# Nanobody design against an MFS transporter from Gordonia bronchialis

Target sequence: MIFEPEPDDGPVEVSATYRVAEERHDEFLDAMAAVARSRRRTGARNWRLYRSGDEPDRFVEQFIVSSWSEYRRQHRDRWTSYDHDNVARVLAMTGSGEPDEEHLFTTDVR

Starting nanobody, numbered sequentially like the target: QVQLQQSGGGLVQAGGSLRLSCAASGRTSGIFVMGWFRQAPGKEREFVGGINLVTSRTTYADSVRGRFTISRDDAKATVYLQMNSLKPEDTAVYYCATSNLPYISRRSSEYDIWGQGTQVTVSS

Co-folded model of the target and the binder:
Amino acid sequence: MIFEPEPDDGPVEVSATYRVAEERHDEFLDAMAAVARSRRRTGARNWRLYRSGDEPDRFVEQFIVSSWSEYRRQHRDRWTSYDHDNVARVLAMTGSGEPDEEHLFTTDVR
Amino acid sequence: QVQLQQSGGGLVQAGGSLRLSCAASGRTSGIFVMGWFRQAPGKEREFVGGINLVTSRTTYADSVRGRFTISRDDAKATVYLQMNSLKPEDTAVYYCATSNLPYISRRSSEYDIWGQGTQVTVSS
């Protein structure tokens, strides 16, 4: 990504994609409940988890943070080791070894 | 707060190899990613490669893919950059840096703590 967001840019829609083997779906959903609580506690709005209808092992976490600096502050300043461990547990279940994360900013349509 | 101490580097002939080290000390909790960047005189700092410390996944810039390898030694809290088949174009100051974001970013602005830098010079 070559676009450099300004600290006040926002709101930011964050989307993280996970691919999880079927035998781990229940464990993944339990772990994601803890991640959801961590994100909401530290500033996220409208948190949802989606399962792809086209790729049954693909899940997408989506949420909104008020600004780019707030998203950075969430991780840098507000997460405890418990929050870090919750996210780390979910990352360990993904088949790609890393979530595919996107950061989307509103743009005007004409 | 975490501190990063770099070592390795130096002068090497083209085609040679070097291994850079980045040792972390202090509070390392909350770190997901270690990245390597480099800066040649008169140029902007550029991404070289990175490692996700939870998953061990690595990513490399196209210019170094196949020649550079990132590895880790958790007992020493150290990440390494093995640089093989070095070219004069690899001459730069190399920096390691950490990020609390769960993905490997190629943008230096998303890294929080930086090592002091290590000079690598590749002679023809």

Every statement about binding was inferred from computed structures, and neither structures nor outcomes were measured.

## Arg106 to Ala

Arg106 to Ala in the binder's CDR3 was predicted to be on par with the starting design, which served as the first reference. Neither side chain made a consistent contact with the target, so the long, charged arginine apparently had little to lose. The substitution was not kept.

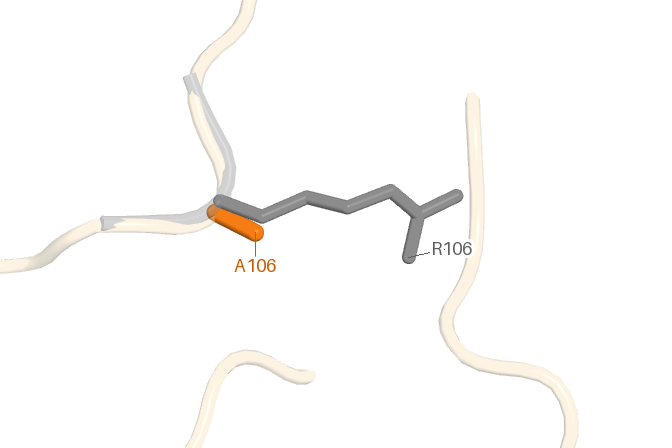
Arg106 to Ala, with no target residue near enough to draw, in the close-up colours of gray for the old side chain, orange for the new and blue for the target. These views use one predicted model apiece and draw its polar contacts as dashes; only those that persist from model to model count as bonds in the text.

## Ile31 to Val

Shortening Ile31 to Val in CDR1 left predicted affinity about unchanged. The isoleucine's backbone had hydrogen-bonded to target His84, whereas valine only grazed that residue, and binder Leu101 lost contact with target Tyr71. Neither loss evidently mattered much, and Ile31 stayed.

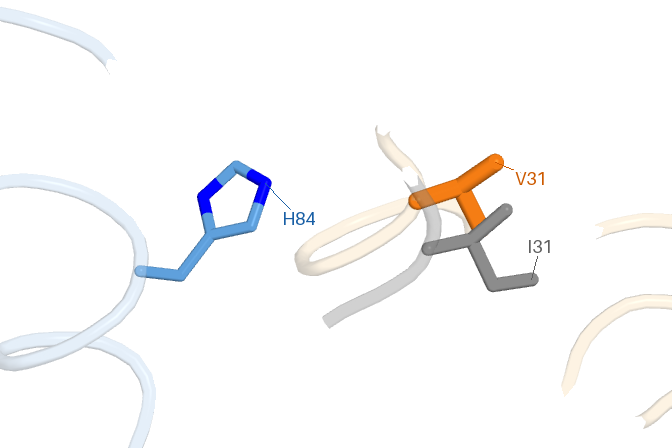
Ile31 to Val beside target His84.

## Arg107 to Phe

The Arg107 to Phe variant probably bound about as well as the reference, according to the prediction. This CDR3 arginine had formed a salt bridge with target Glu4 and a hydrogen bond to the backbone of Phe3. Phenylalanine instead lay against Met1, Phe3 and Glu4 at the target's N terminus. Nonpolar contact seemed to compensate for the lost polar bonds, and the reference stood.

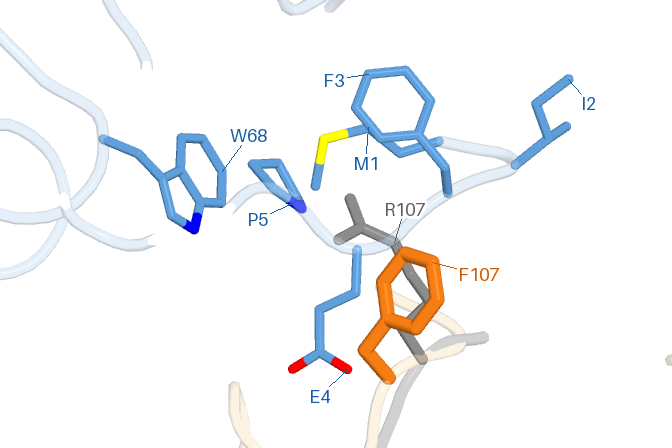
Arg107 to Phe among target Met1, Ile2, Phe3, Glu4, Pro5 and Trp68.

## Tyr103 to Glu

Tyr103 to Glu in CDR3 was computed to give a worse binder. Tyrosine had rested on the target's strand residues Glu101 and His103, hydrogen-bonding to the latter. Glutamate lost His103 and sat against target Glu98 and Glu101, its charge close to that of Glu101. Trading an aromatic ring for an acid in these acidic surroundings was the likely cost, and Tyr103 was retained.

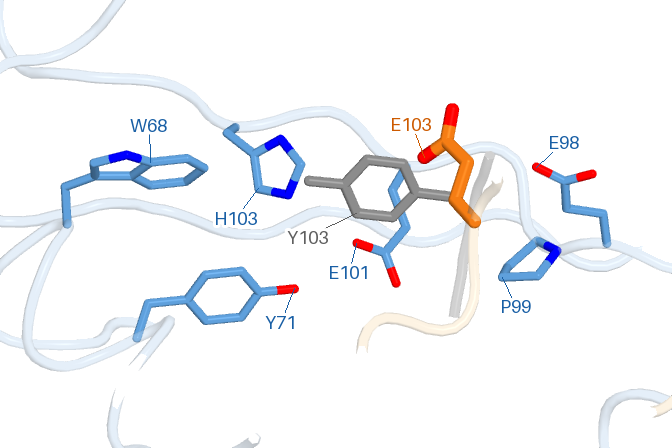
Tyr103 to Glu near target Glu98, Pro99, Glu101 and His103.

## Gly30 to Leu

Taken alone, Gly30 to Leu in CDR1 was expected to bind more tightly than the reference. Glycine, having no side chain, had only brushed target His84, while leucine settled against both Thr80 and His84. The gain plausibly came from covering surface that had gone unused. This variant became the reference.

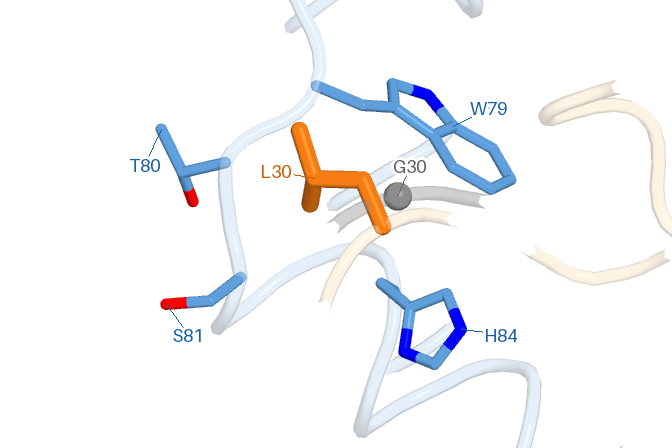
Gly30 to Leu beside target Trp79, Thr80, Ser81 and His84.

## Leu101 to Asp

Leu101 to Asp in CDR3 was likely a better binder in the model. Leucine had leaned on Tyr71 and His75 of a target helix. Aspartate kept the His75 contact and hydrogen-bonded to Tyr71, although it lay near the like-charged target Glu101.

Elsewhere, binder Arg57 gained a hydrogen bond to the backbone of target Gly97, binder Pro102 reached target Trp79, and binder Tyr103 moved from target His103 to Ala16. The new bonds and resettled loop may together have outweighed the repulsion. Asp101 was carried forward.

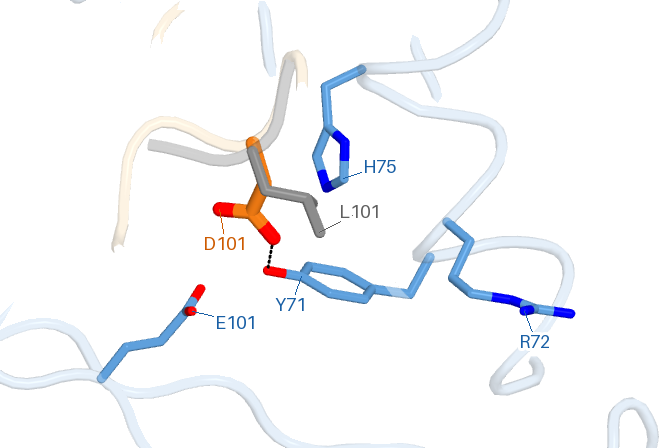
Leu101 to Asp with target Tyr71, Arg72, His75 and Glu101.

## Phe32 to Leu

Replacing Phe32 with Leu in CDR1 lowered predicted affinity sharply. The ring had spanned a largely hydrophobic patch formed by target Trp79, His84, Val87, Ala88 and Leu91, of which leucine merely skimmed His84. Binder Leu30 also lost target Thr80, and Ile31 lost its backbone hydrogen bond to His84. A smaller, branched side chain apparently could not fill the site or hold the loop in place. Phe32 stayed.

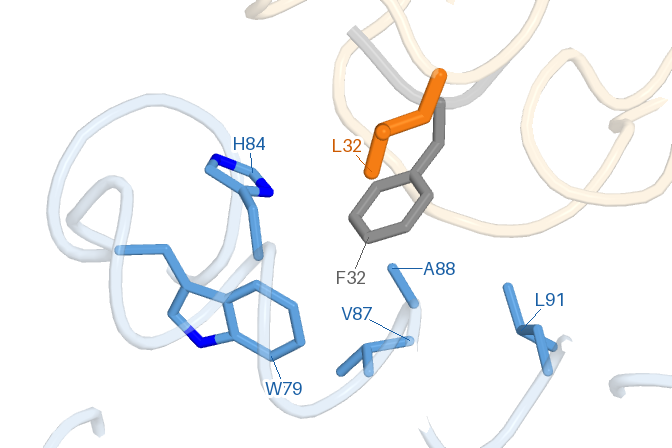
Phe32 to Leu against target Trp79, His84, Val87, Ala88 and Leu91.

## Arg107 to Phe, Ser108 to Arg and Glu110 to Leu

The variant combining Arg107 to Phe, Ser108 to Arg and Glu110 to Leu in CDR3 was predicted to bind better. Phe107 gave up the arginine's polar bonds but lay against target Ile2 through Pro5, Trp68 and His103. Serine at 108 had made no lasting contact, whereas Arg108 hydrogen-bonded through its backbone to target Glu4. Leu110 removed a negative charge near target Glu101 and extended the Trp68 contact to Tyr71 and Arg72. Binder Ser109 also gained hydrogen bonds with target Glu4 and Trp68.

Broader nonpolar contact and less repulsion could explain the gain, but no single substitution could be credited, and Phe107 alone had been neutral on the starting design. All three entered the reference.

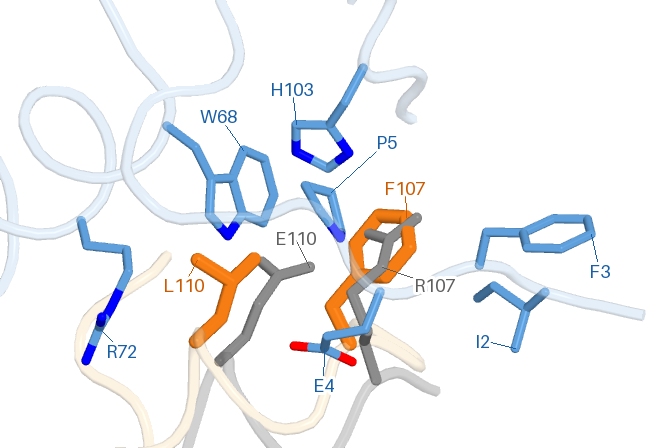
Arg107 to Phe and Glu110 to Leu among target Ile2, Phe3, Glu4, Pro5, Trp68, Arg72 and His103.

## Ser109 to Pro

Ser109 to Pro in CDR3 came out as a probably worse binder in the prediction. Serine had hydrogen-bonded to target Glu4 and Trp68 through its side chain, and to Glu4 and Arg72 through its backbone. Proline touched Glu4, Pro5 and Trp68 but kept only the bond to Arg72, and CDR1 shed some contacts. Proline has neither a hydroxyl nor a backbone NH, which probably accounted for the loss. Ser109 was retained.

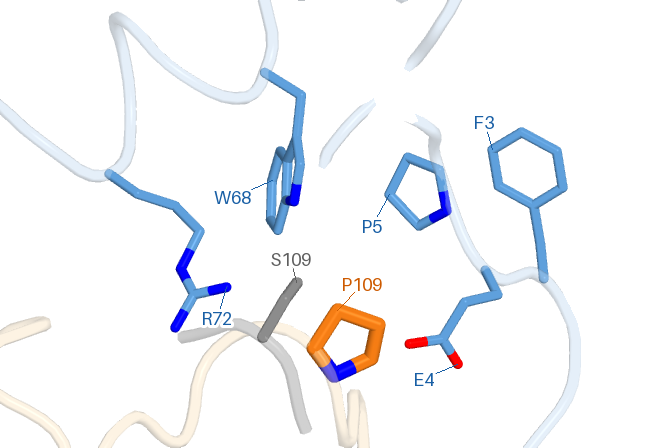
Ser109 to Pro near target Phe3, Glu4, Pro5, Trp68 and Arg72.

## Pro102 to Leu

On its own, Pro102 to Leu in CDR3 was expected to bind far less tightly than the reference. Proline had nestled against target His75, Trp79 and Val87. Leucine kept only Val87 and shifted toward His84, while binder Leu30 lost target Thr80 and Ser81, and Ile31 lost its bond to His84. The larger, more flexible residue may have reshaped CDR3 and disturbed CDR1. It was not adopted.

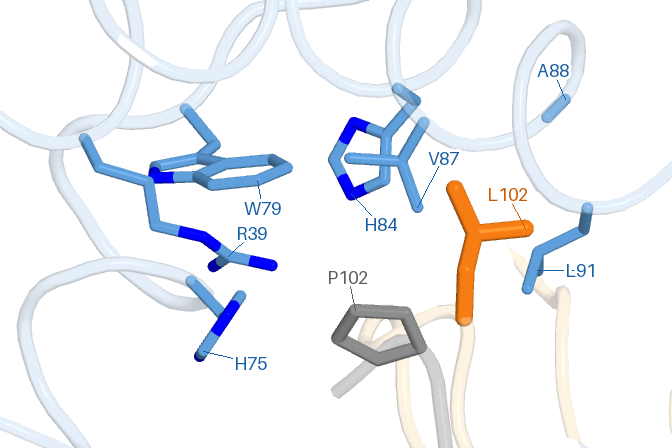
Pro102 to Leu among target His75, Trp79, His84 and Val87.

## Phe32 to Tyr

Phe32 to Tyr in CDR1 was likely a poorer binder than the reference, by computation. Tyrosine preserved most of the ring's contacts and hydrogen-bonded to the backbone of target His84, but lost Ala88. Binder Leu30 and Asp101 also slipped off target Thr80 and His75, respectively. The penalty was milder than with leucine, suggesting that the patch favored an aromatic ring but accommodated the hydroxyl poorly. Phe32 remained.

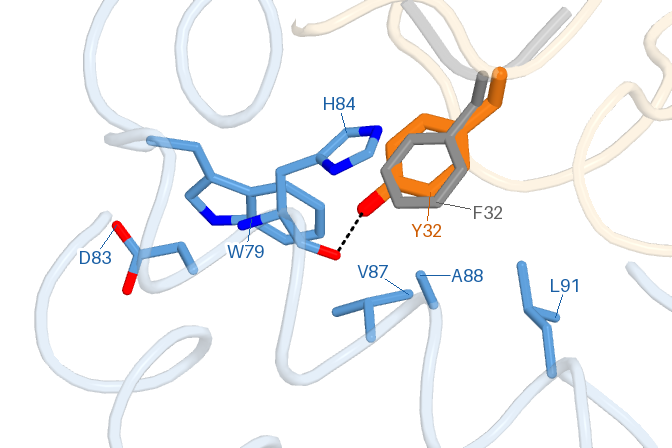
Phe32 to Tyr with target Trp79, His84, Val87, Ala88 and Leu91.

## Pro102 to Gln

Changing Pro102 to Gln in CDR3 lowered predicted affinity. Glutamine hydrogen-bonded to target Arg39 and still touched Val87, but abandoned His75 and Trp79. Binder Phe32 lost Trp79 too, and Arg57 lost its bond to the target Gly97 backbone. The new polar contact seemingly did not repay the loss of proline's close fit, and the reference was unchanged.

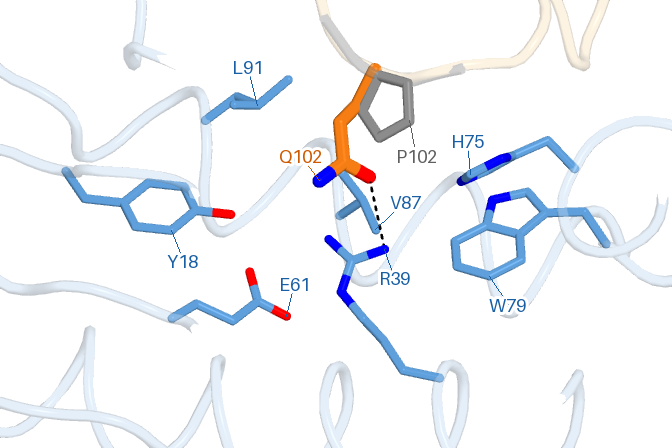
Pro102 to Gln near target Arg39, His75, Trp79 and Val87.

## Tyr103 to Trp

The Tyr103 to Trp variant bound about equally well in the model. By this stage the CDR3 tyrosine lay against target Ala16, Tyr18, Pro99 and Glu101, with a hydrogen bond to Tyr18. Tryptophan kept only Ala16 and Glu101, while binder Asp101 was no longer close to the charge of target Glu101. Set beside the glutamate result, this suggested that an aromatic ring mattered more than the hydroxyl. Tyr103 stayed.

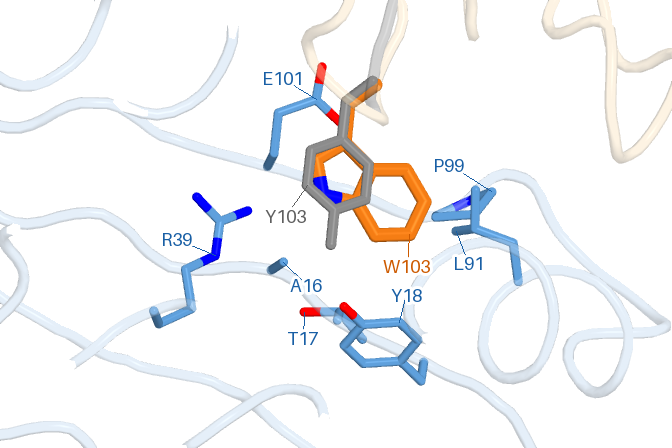
Tyr103 to Trp beside target Ala16, Tyr18, Pro99 and Glu101.

## Val54 to Arg

Val54 to Arg in CDR2 was computed to be a change for the worse. Valine had sat against Ala88 and Leu91 on a target helix. Arginine formed a salt bridge with target Asp85 and kept Ala88, but lost Leu91. Binder Ile31 and Phe32 also lost their hold on target His84 and Trp79, respectively. The salt bridge may have been worth less than the packing it displaced, and Val54 was kept.

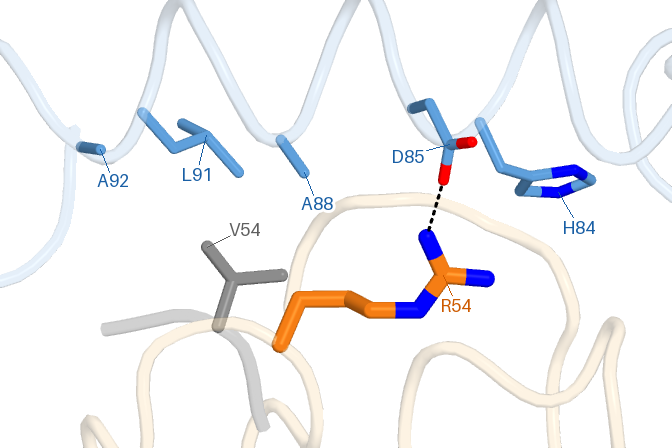
Val54 to Arg with target His84, Asp85, Ala88 and Leu91.

## Phe107 to Pro, Leu110 to Ser and Asp112 to Ala

Taken together, Phe107 to Pro, Leu110 to Ser and Asp112 to Ala in CDR3 were expected to weaken binding. Pro107 kept target Ile2, Pro5 and Trp68 but lost Phe3, Glu4 and His103. Ser110 made only glancing contact with Trp68, Arg72 and Arg76, where leucine had covered Trp68, Tyr71 and Arg72. Ala112 touched target Arg76, as aspartate had.

A new salt bridge from binder Arg108 to target Glu4 did not rescue the variant. Reduced nonpolar coverage was a plausible cause, though the individual effects could not be separated. None of the three was kept.

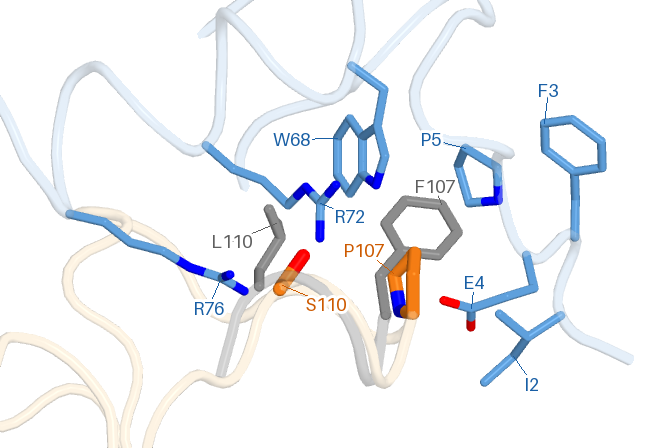
Phe107 to Pro and Leu110 to Ser among target Ile2, Phe3, Glu4, Pro5, Trp68, Arg72 and Arg76.

## Asn100 to His

Asn100 to His in CDR3 was predicted to be on par with the reference. Histidine kept the asparagine's contact with target His75 and added Arg76, while binder Leu30, Ile31 and Asp101 lost contacts with target Thr80, His84 and His75, respectively. Similar CDR1 losses had accompanied poorer variants, so they were not a sufficient explanation for weaker predicted binding. Asn100 remained.

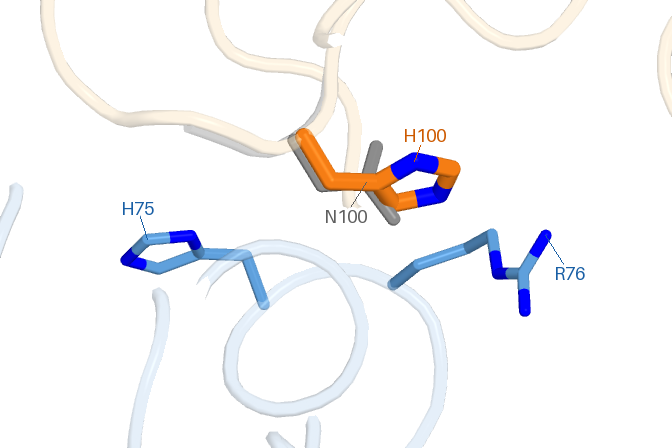
Asn100 to His beside target His75 and Arg76.

## Pro102 to Tyr

Substituting Tyr for Pro102 in CDR3 reduced predicted affinity greatly. Tyrosine retained target His75, Trp79 and Val87 and added a hydrogen bond to His84, and new salt bridges appeared elsewhere. As with leucine at this position, however, binder Leu30 lost target Thr80 and Ser81, and Ile31 lost its bond to His84.

The contacts alone did not explain so large a drop. Since leucine, glutamine and tyrosine all fared worse, proline's compact shape and constrained backbone were probably what mattered. Pro102 stayed.

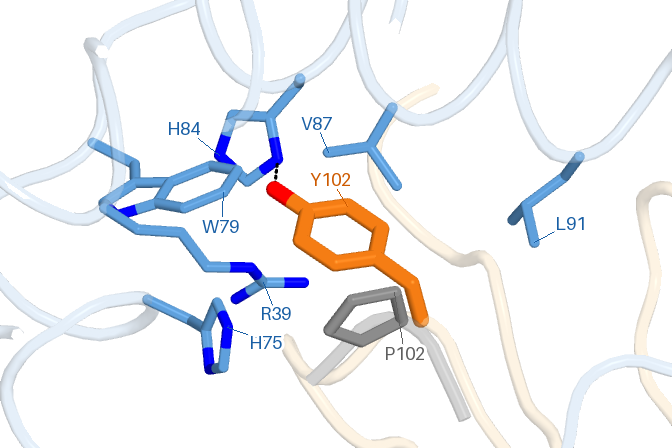
Pro102 to Tyr among target His75, Trp79, His84 and Val87.

## The final design and what the target favored

The best design carried Gly30 to Leu, Leu101 to Asp, Arg107 to Phe, Ser108 to Arg and Glu110 to Leu. It was predicted to bind far better than the starting nanobody, with a confidently modelled interface.

Final sequence: QVQLQQSGGGLVQAGGSLRLSCAASGRTSLIFVMGWFRQAPGKEREFVGGINLVTSRTTYADSVRGRFTISRDDAKATVYLQMNSLKPEDTAVYYCATSNDPYISRFRSLYDIWGQGTQVTVSS

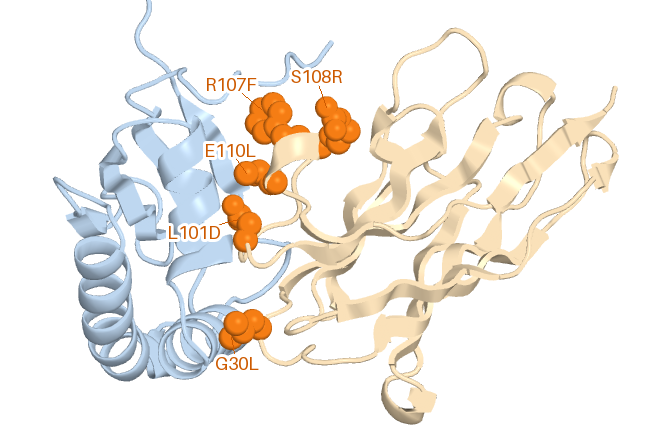
The final complex, with the target pale blue, the binder pale orange and the side chains that differ from the start as orange spheres.

The predictions favored phenylalanine at binder position 32 and proline at 102, both against the target patch around Trp79 and Val87, where substitutions brought the largest losses. Nearby, they favored leucine at 30 against target Thr80 and Ser81, and a small nonpolar valine at 54 against Ala88 and Leu91.

In the rest of CDR3, they favored aspartate at 101 to hydrogen-bond with target Tyr71, an aromatic ring at 103 over the target's strands, and serine at 109 to bond with Glu4 and Trp68. Phe107, Arg108 and Leu110 were favored as a group along the target's N terminus and the helix bearing Trp68. Binder positions 31, 100 and 106 tolerated the substitutions tried.

The predictions argued against replacing Phe32 or Pro102, against glutamate at 103, proline at 109 and arginine at 54, and against shrinking 107, 110 and 112 together. An added hydrogen bond or salt bridge was no guarantee of better predicted binding when existing packing was lost.